# Reading a nanobody interface on a cyclophilin-like domain

A cysteine with tyrosines for neighbors marks this site on the target, a cyclophilin-like domain-containing protein. The binder is a nanobody (VHH).

Target sequence, possibly a single domain: MKLTINGNEFQCTLENNDTAKALLDKLPLTITMNELNGNEKYYNFKERFPTKSQRMSKIYEGEIMLYQNNCLVLFYETFNSGYSYTKIGKISNTENLKAAVGSDDVTVTISK

Starting design: EVQLVESGGGLVQAGGSLRLSCVASGIIVSKRAMAWYRQPPGNERDWVATIKYGIAEYADSVKGRFTVSRDNAKNTLYLQMNSLEPEDTATYYCWDGGTDIWGQGTLVTVSS

The predicted pose of the binder on its target:
């Protein structure tokens, strides 16, 4: 899976789970992801995804997760968390990820 | 500099209602994970409600009675408190999770 953000391409390794498979079935996507907290971007789908939520004590830059059953989250900072997510995947090389996503809402193209 | 200023506390009879306000500066409320906490007299600070990704979550003790909302034009987070009980007596704090900044608190006293 590949993310294209402001002309930068990021390769993603996916989890072998139903949530990641459900996301793949929706590709290609072009979505505007909303900024939160200076460390993550999110997008709320109208449809529900399969979930297997786990409490995360730490989040790593480049991780891609689902919050509850419809909120896709891309993390672009490493920080401590107390929230529960379903793992989807992670960006293999996070070099330039922060610069590519910027500090505001951002358009992300997701493709196979 | 991030500042959070709570207001709207006061004395109210059991069964009554109050709306608390948290006016923010140095952040944009709609782009933050934010929370309400309360500290009953002589007790530890307890979680009340969180808003993250546009999704509100509540402590079991306040579900159905309390509602979090935002006014983006005023950069303000609200806590609507209905069906107040003496056990809701506490100092209520607004919290920005991204910076770990607290407001000064606003006192709510619920008389029987």
């Amino acid at each position: 899976m590949k993310l294209t953000i402001n002309g930068n391409e990021f390769q993603c390794t996916l989890e072998n789970n139903d949530t990641a498979k459900a996301l793949l079935d929706k590709l290609p996507l072009t979505i505007t992801m909303n900024e939160l907290n200076g460390n993550e971007k999110y997008y709320n789908f109208k449809e529900r995804f399969p979930t297997k939520s786990q409490r995360m004590s730490k989040i790593y830059e480049g991780e891609i997760m689902l919050y509850q059953n419809n909120c896709l989250v891309l993390f672009y900072e490493t920080f401590n968390s107390g929230y529960s997510y379903t793992k989807i995947g992670k960006i293999s090389n996070t070099e330039n990820l922060k610069a590519a996503v910027g500090s505001d809402d951002v358009t992300v193209t997701i493709s196979k | 500099e991030v500042q959070l200023v709570e207001s709207g506390g006061g004395l109210v009879q059991a069964g009554g209602s109050l709306r608390l306000s948290c006016v923010a500066s140095g952040i944009i409320v709609s782009k933050r994970a934010m929370a309400w906490y309360r500290q009953p007299p002589g007790n530890e600070r307890d979680w009340v409600a969180t808003i993250k990704y546009g999704i509100a979550e509540y402590a079991d003790s306040v579900k159905g009675r309390f509602t979090v909302s935002r006014d983006n034009a005023k950069n303000t987070l609200y806590l609507q408190m209905n069906s107040l009980e003496p056990e809701d007596t506490a100092t209520y704090y607004c919290w920005d999770g991204g910076t770990d900044i607290w407001g000064q608190g606003t006192l709510v006293t619920v008389s029987s």

Numbering runs sequentially along each chain rather than by an antibody scheme, and all mutations are in the binder. The structures are computed, not measured, so read every effect on binding as a prediction. Each mutant is built on the best design so far and compared with it.

## 1. Y53H and E57S

Q: In CDR2, Y53 nestles among target L36, E40, Y42, Y67, C71, V73 and Y85, hydrogen bonding to E40 and Y85. E57 hydrogen bonds to target Y67 and Q68. What do Y53H and E57S do?

A: The modelled interface deteriorates. No reliable pose emerges, so the cause is unclear, though both side chains lose reach.

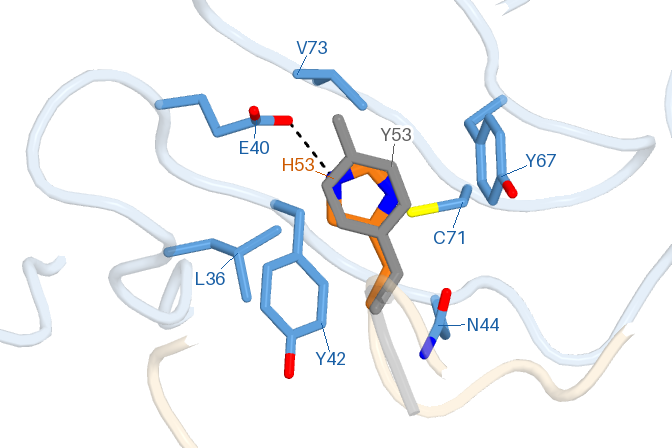
Y53H near target E40, Y42 and C71, with the old side chain gray, the new one orange and target residues blue. The close-ups each come from a single predicted structure, whose polar contacts are dashed; the text counts only contacts that most of the models share.

## 2. K31T and A33W

Q: In CDR1, K31 and A33 make backbone hydrogen bonds to target N37, and K31 forms a salt bridge with target D104. How do K31T and A33W fare?

A: They are predicted to be deleterious. The binder's placement becomes uncertain; lost charge, added bulk or both could be responsible.

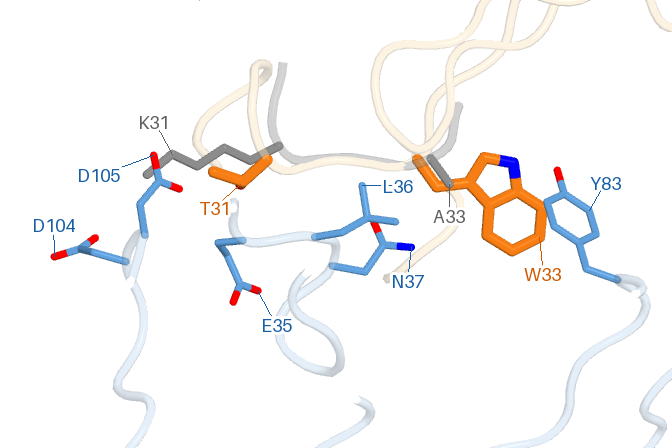
K31T and A33W beside target N37 and D104.

## 3. R32Y and Y53S

Q: R32 in CDR1 rests against target N37, and Y53 fills its pocket. What follows from R32Y and Y53S?

A: The modelled interaction gets weaker, with no trustworthy pose. Serine probably leaves the pocket empty, but R32Y may share the blame.

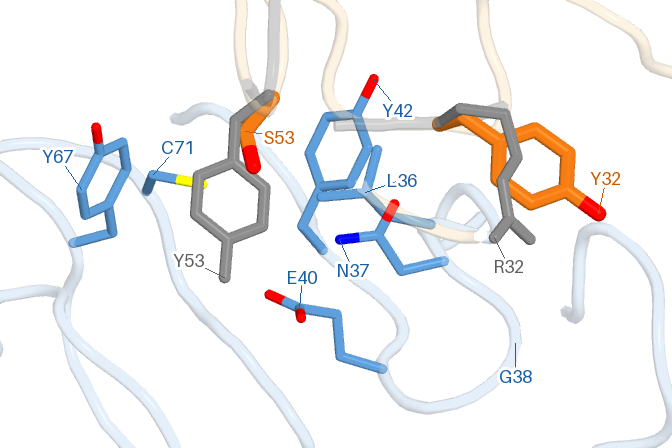
Y53S and R32Y with target N37, Y42 and Y67.

## 4. S30R and A56L

Q: Neither S30 in CDR1 nor A56 in CDR2 touches the target consistently. What about S30R and A56L?

A: The modelled interface improves greatly, and both are kept. R30 forms a salt bridge with target D105, while L56 makes no steady contact. A positive charge beside this acidic loop is the likelier explanation, although neither mutation is tested alone.

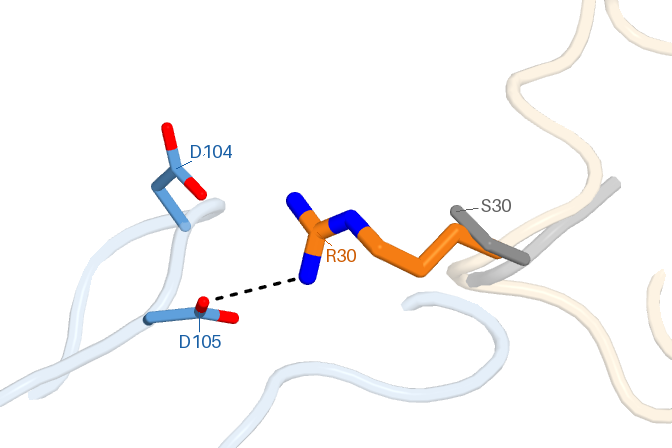
S30R beside target D104 and D105.

## 5. K52I

Q: K52 in CDR2 lies against target L36 and Y83 and hydrogen bonds to target Y85. What does K52I do?

A: It is predicted to be beneficial and is carried forward. Isoleucine gives up the hydrogen bond but contacts target Y67 as well as L36 and Y83. These largely nonpolar neighbors probably suit a branched hydrocarbon better than a charge.

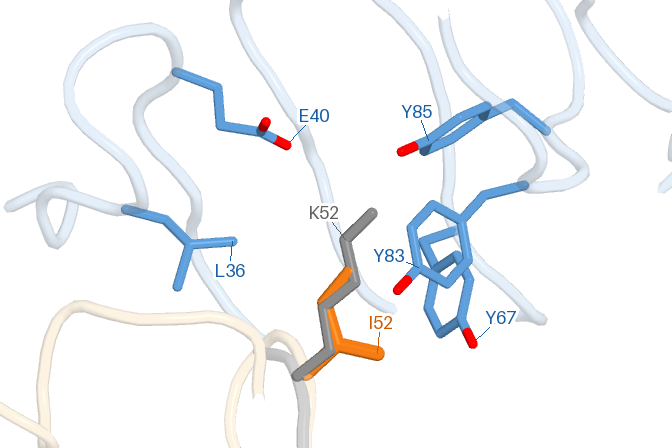
K52I among target L36, Y67, Y83 and Y85.

## 6. Y53A

Q: Y53 spans the pocket around target C71, and its backbone hydrogen bonds to target N44. How does Y53A compare?

A: The modelled interaction gets much weaker. Alanine retains only the backbone bond and contact with target Y42, and binder I52 loses target L36. The ring apparently fills the pocket and steadies its neighbor.

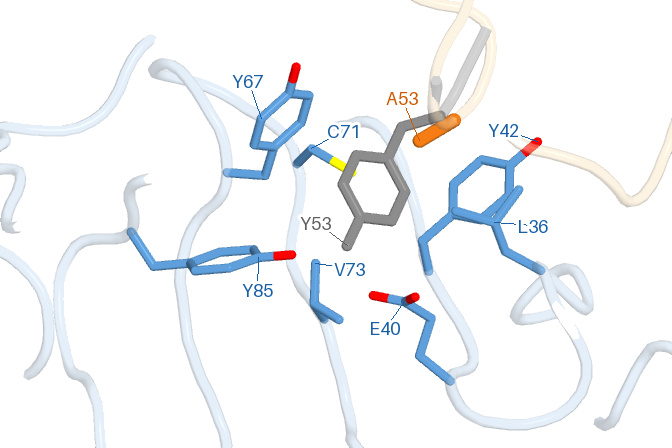
Y53A facing target L36, Y42, Y67 and C71.

## 7. E57Y

Q: E57 hydrogen bonds to target Y67 and Q68. What is the effect of E57Y?

A: It is predicted to be neutral, so the best design so far stands. Tyrosine bonds to the same partners, suggesting that a negative charge is unnecessary here.

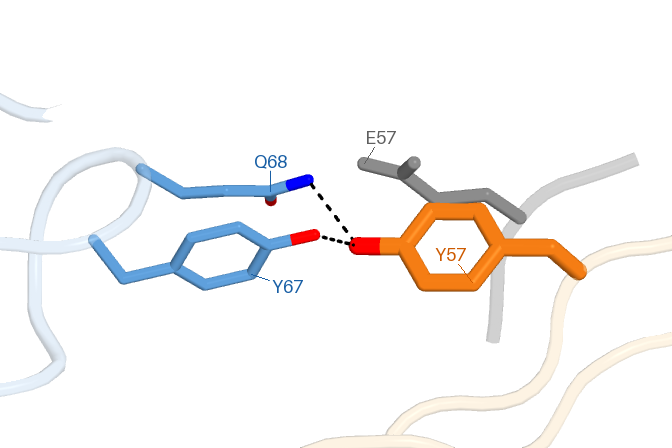
E57Y next to target Y67 and Q68.

## 8. Y53D

Q: Y53 touches both nonpolar target residues and the acidic target E40. What happens with Y53D?

A: The modelled interface deteriorates sharply, and no dependable pose remains. Aspartate would probably underfill the pocket and bury a negative charge near E40.

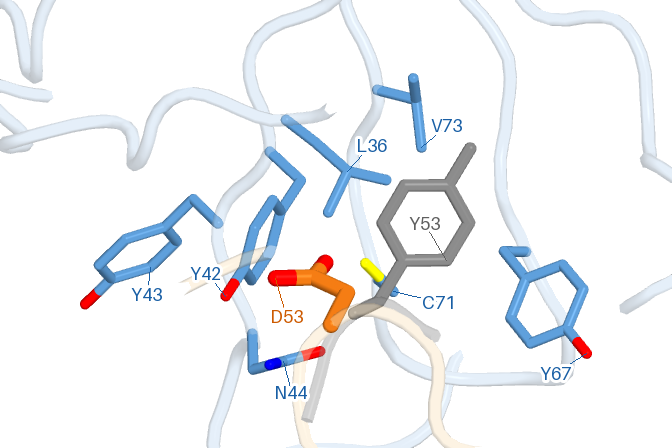
Y53D, laid onto the earlier design's pose, near target Y42, N44 and C71.

## 9. Y53F

Q: The hydroxyl of Y53 hydrogen bonds to target E40 and Y85. How does Y53F, which removes it, fare?

A: This mutation is predicted to be deleterious. Phenylalanine preserves the packing and the backbone bond to target N44, so the missing hydroxyl bonds are the likely cost.

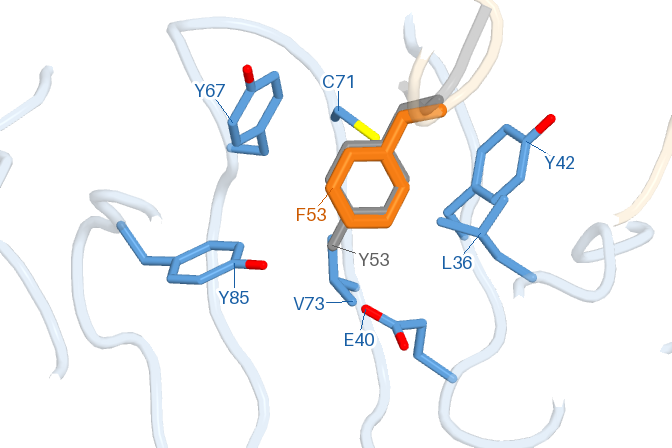
Y53F with target E40, Y42, Y67 and Y85.

## 10. G98A

Q: G98 in CDR3 only grazes target N37. What does G98A do?

A: The modelled interaction gets stronger, and the mutation stays. A98 now sits against N37, while binder R32 loses its packing there. The methyl group may fill a small gap or stiffen the loop.

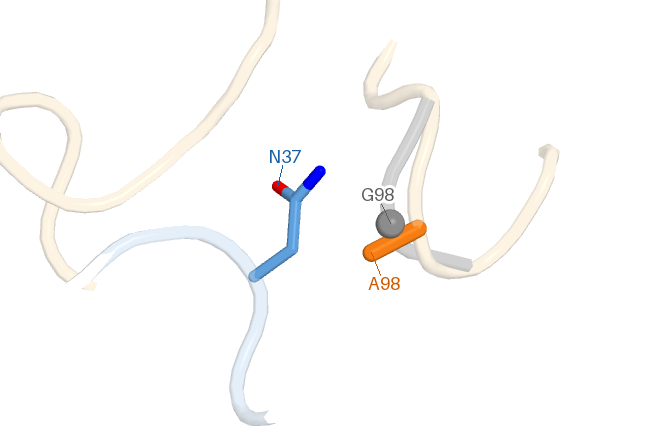
G98A beside target N37.

## 11. R32S

Q: R32 now just brushes target L36 and N37. What comes of R32S?

A: The modelled interface deteriorates. Serine brushes the same residues, so contacts do not explain the result. Arginine might support the loop or complement the target's nearby negative charge.

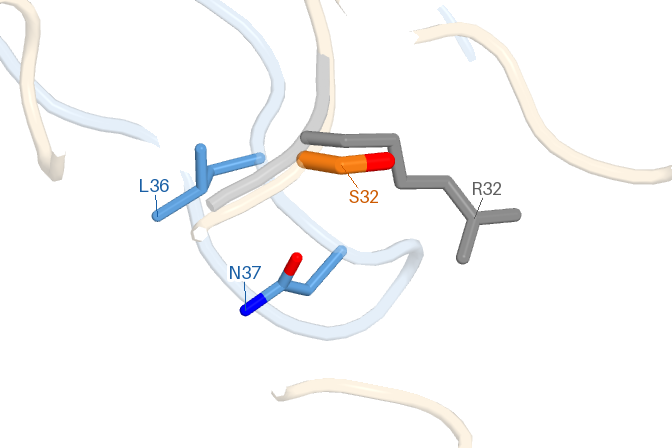
R32S near target L36 and N37.

## 12. Y53I and I55S

Q: Y53 occupies the pocket, and I55 in CDR2 leans on target Y67 and Q68. How do Y53I and I55S compare?

A: Together they are predicted to be strongly deleterious. The pose is uncertain, but isoleucine lacks tyrosine's ring and hydroxyl, and serine offers little packing surface. Either could contribute.

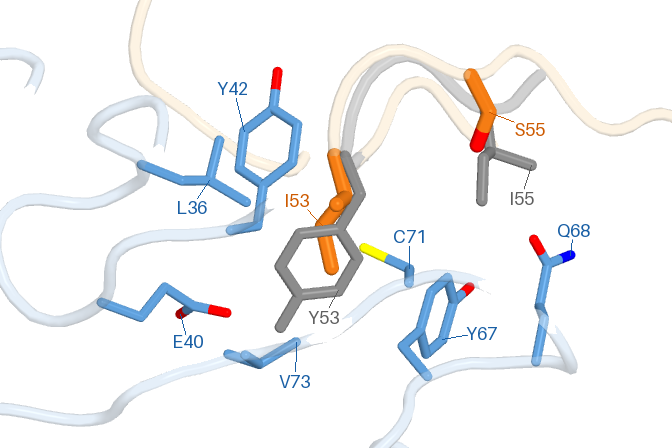
Y53I and I55S with target Y42, Y67 and Q68.

## 13. I52T and A98G

Q: I52 contacts target L36, Y67 and Y83, and A98 contacts target N37. What do I52T and A98G do?

A: The modelled interaction gets weaker. Both new residues scarcely reach those partners, although binder R32 settles back onto N37. A98G undoes an earlier gain, so threonine's own effect is uncertain.

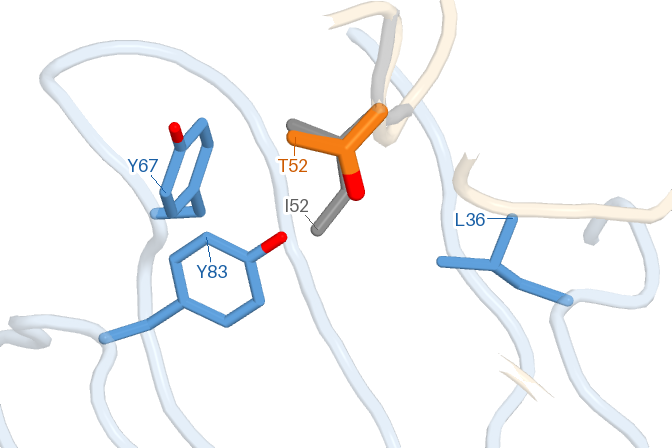
I52T facing target L36, Y67 and Y83.

## 14. A33V and I52L

Q: The backbone of A33 bonds to target N37, while I52 meets target L36, Y67 and Y83. What about A33V and I52L?

A: The pair is predicted to be deleterious. V33 keeps the backbone bond, and L52 keeps Y67 and Y83 but loses L36. Leucine's branching may fit less well, or valine may crowd CDR1.

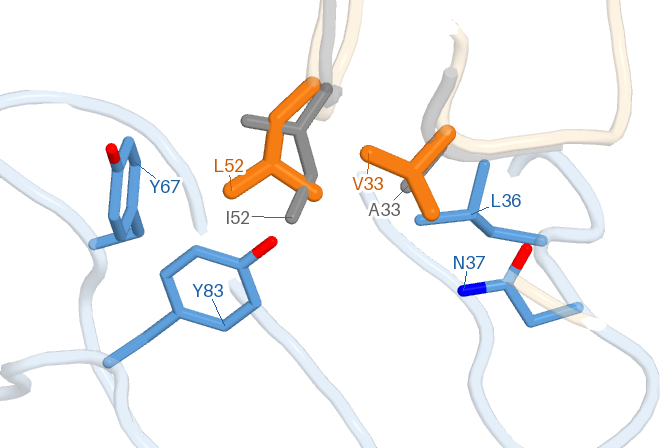
I52L and A33V with target L36, N37, Y67 and Y83.

## 15. I52M and Y53N

Q: Neighbors I52 and Y53 both touch target L36 and Y67. What follows from I52M and Y53N?

A: The modelled interface deteriorates markedly. Neither new residue packs against L36. N53 still hydrogen bonds to target E40 and N44 and touches Y42, Y67 and C71, but loses V73 and Y85. An underfilled pocket is a plausible cause, though methionine may add to it.

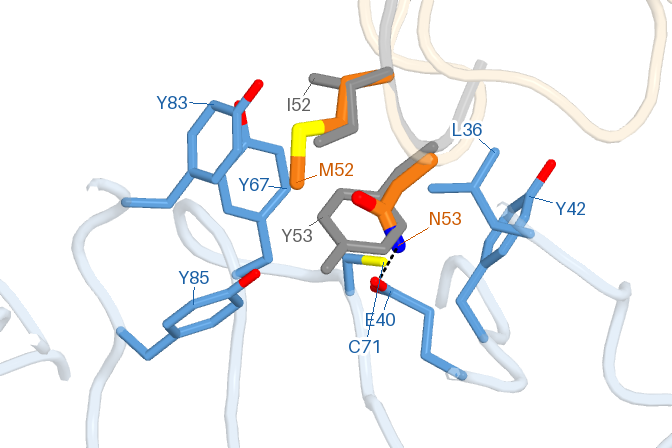
Y53N and I52M among target L36, E40, Y67 and Y83.

## 16. E57Y and G97Y

Q: E57 now hydrogen bonds only to target Q68, and G97 in CDR3 has no lasting target contact. How do E57Y and G97Y fare?

A: The modelled interaction gets stronger, and both are kept. Y57 bonds to target Y67 and Q68, while Y97 lies against target Y83 and bonds to the backbone of target G82.

Elsewhere, binder K31 gains packing with target D104 and a bond to the target S103 backbone, and R32 regains target N37. Binder I52 loses target L36 and Y67, and I55 loses target Q68. Since E57Y alone was neutral in an earlier design, G97Y probably drives the gain, but it is not isolated.

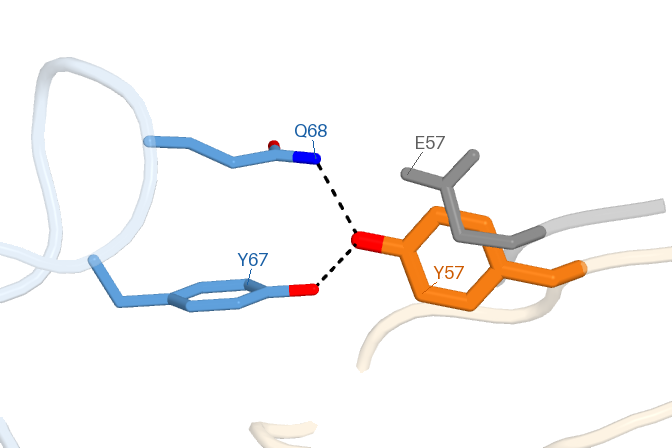
E57Y beside target Y67 and Q68.

## What this target wants

The best design overall carries S30R, K52I, A56L, E57Y, G97Y and G98A. Its modelled interface is confidently placed and greatly improved over the start.

Final design: EVQLVESGGGLVQAGGSLRLSCVASGIIVRKRAMAWYRQPPGNERDWVATIIYGILYYADSVKGRFTVSRDNAKNTLYLQMNSLEPEDTATYYCWDYATDIWGQGTLVTVSS

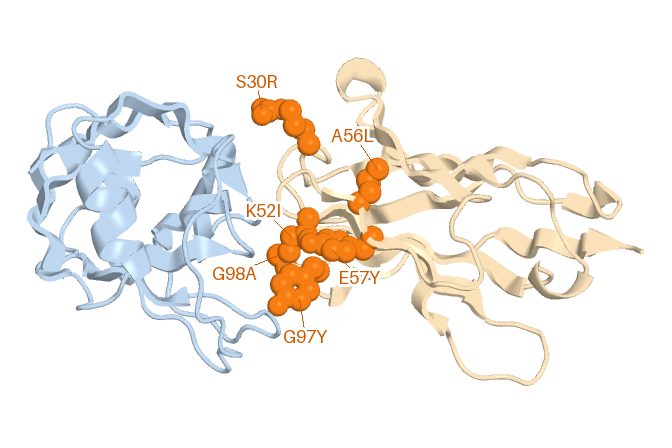
The final complex, with the target pale blue, the binder pale orange and side chains that differ from the start as orange spheres.

Above all, the predictions favor tyrosine at binder position 53, its ring filling the pocket around target C71 and its hydroxyl bonding to target E40 and Y85. Beside it they favor isoleucine at 52, against target Y83. I55 packs against target Y67, and position 57 accepts glutamate or tyrosine as a hydrogen-bonding partner for target Y67 and Q68.

In CDR1, the favored designs present R30 and K31 to target D104 and D105, retain R32, and keep the backbone bonds from positions 31 and 33 to target N37. In CDR3, they place alanine at 98 against target N37 and tyrosine at 97 against target Y83.

The predictions argue against replacing Y53, especially with a small or acidic residue, and against shortening R32 to serine. Enlarging A33, shrinking I55 and replacing K31 or I52 also look unfavorable, though that evidence comes only from paired mutations.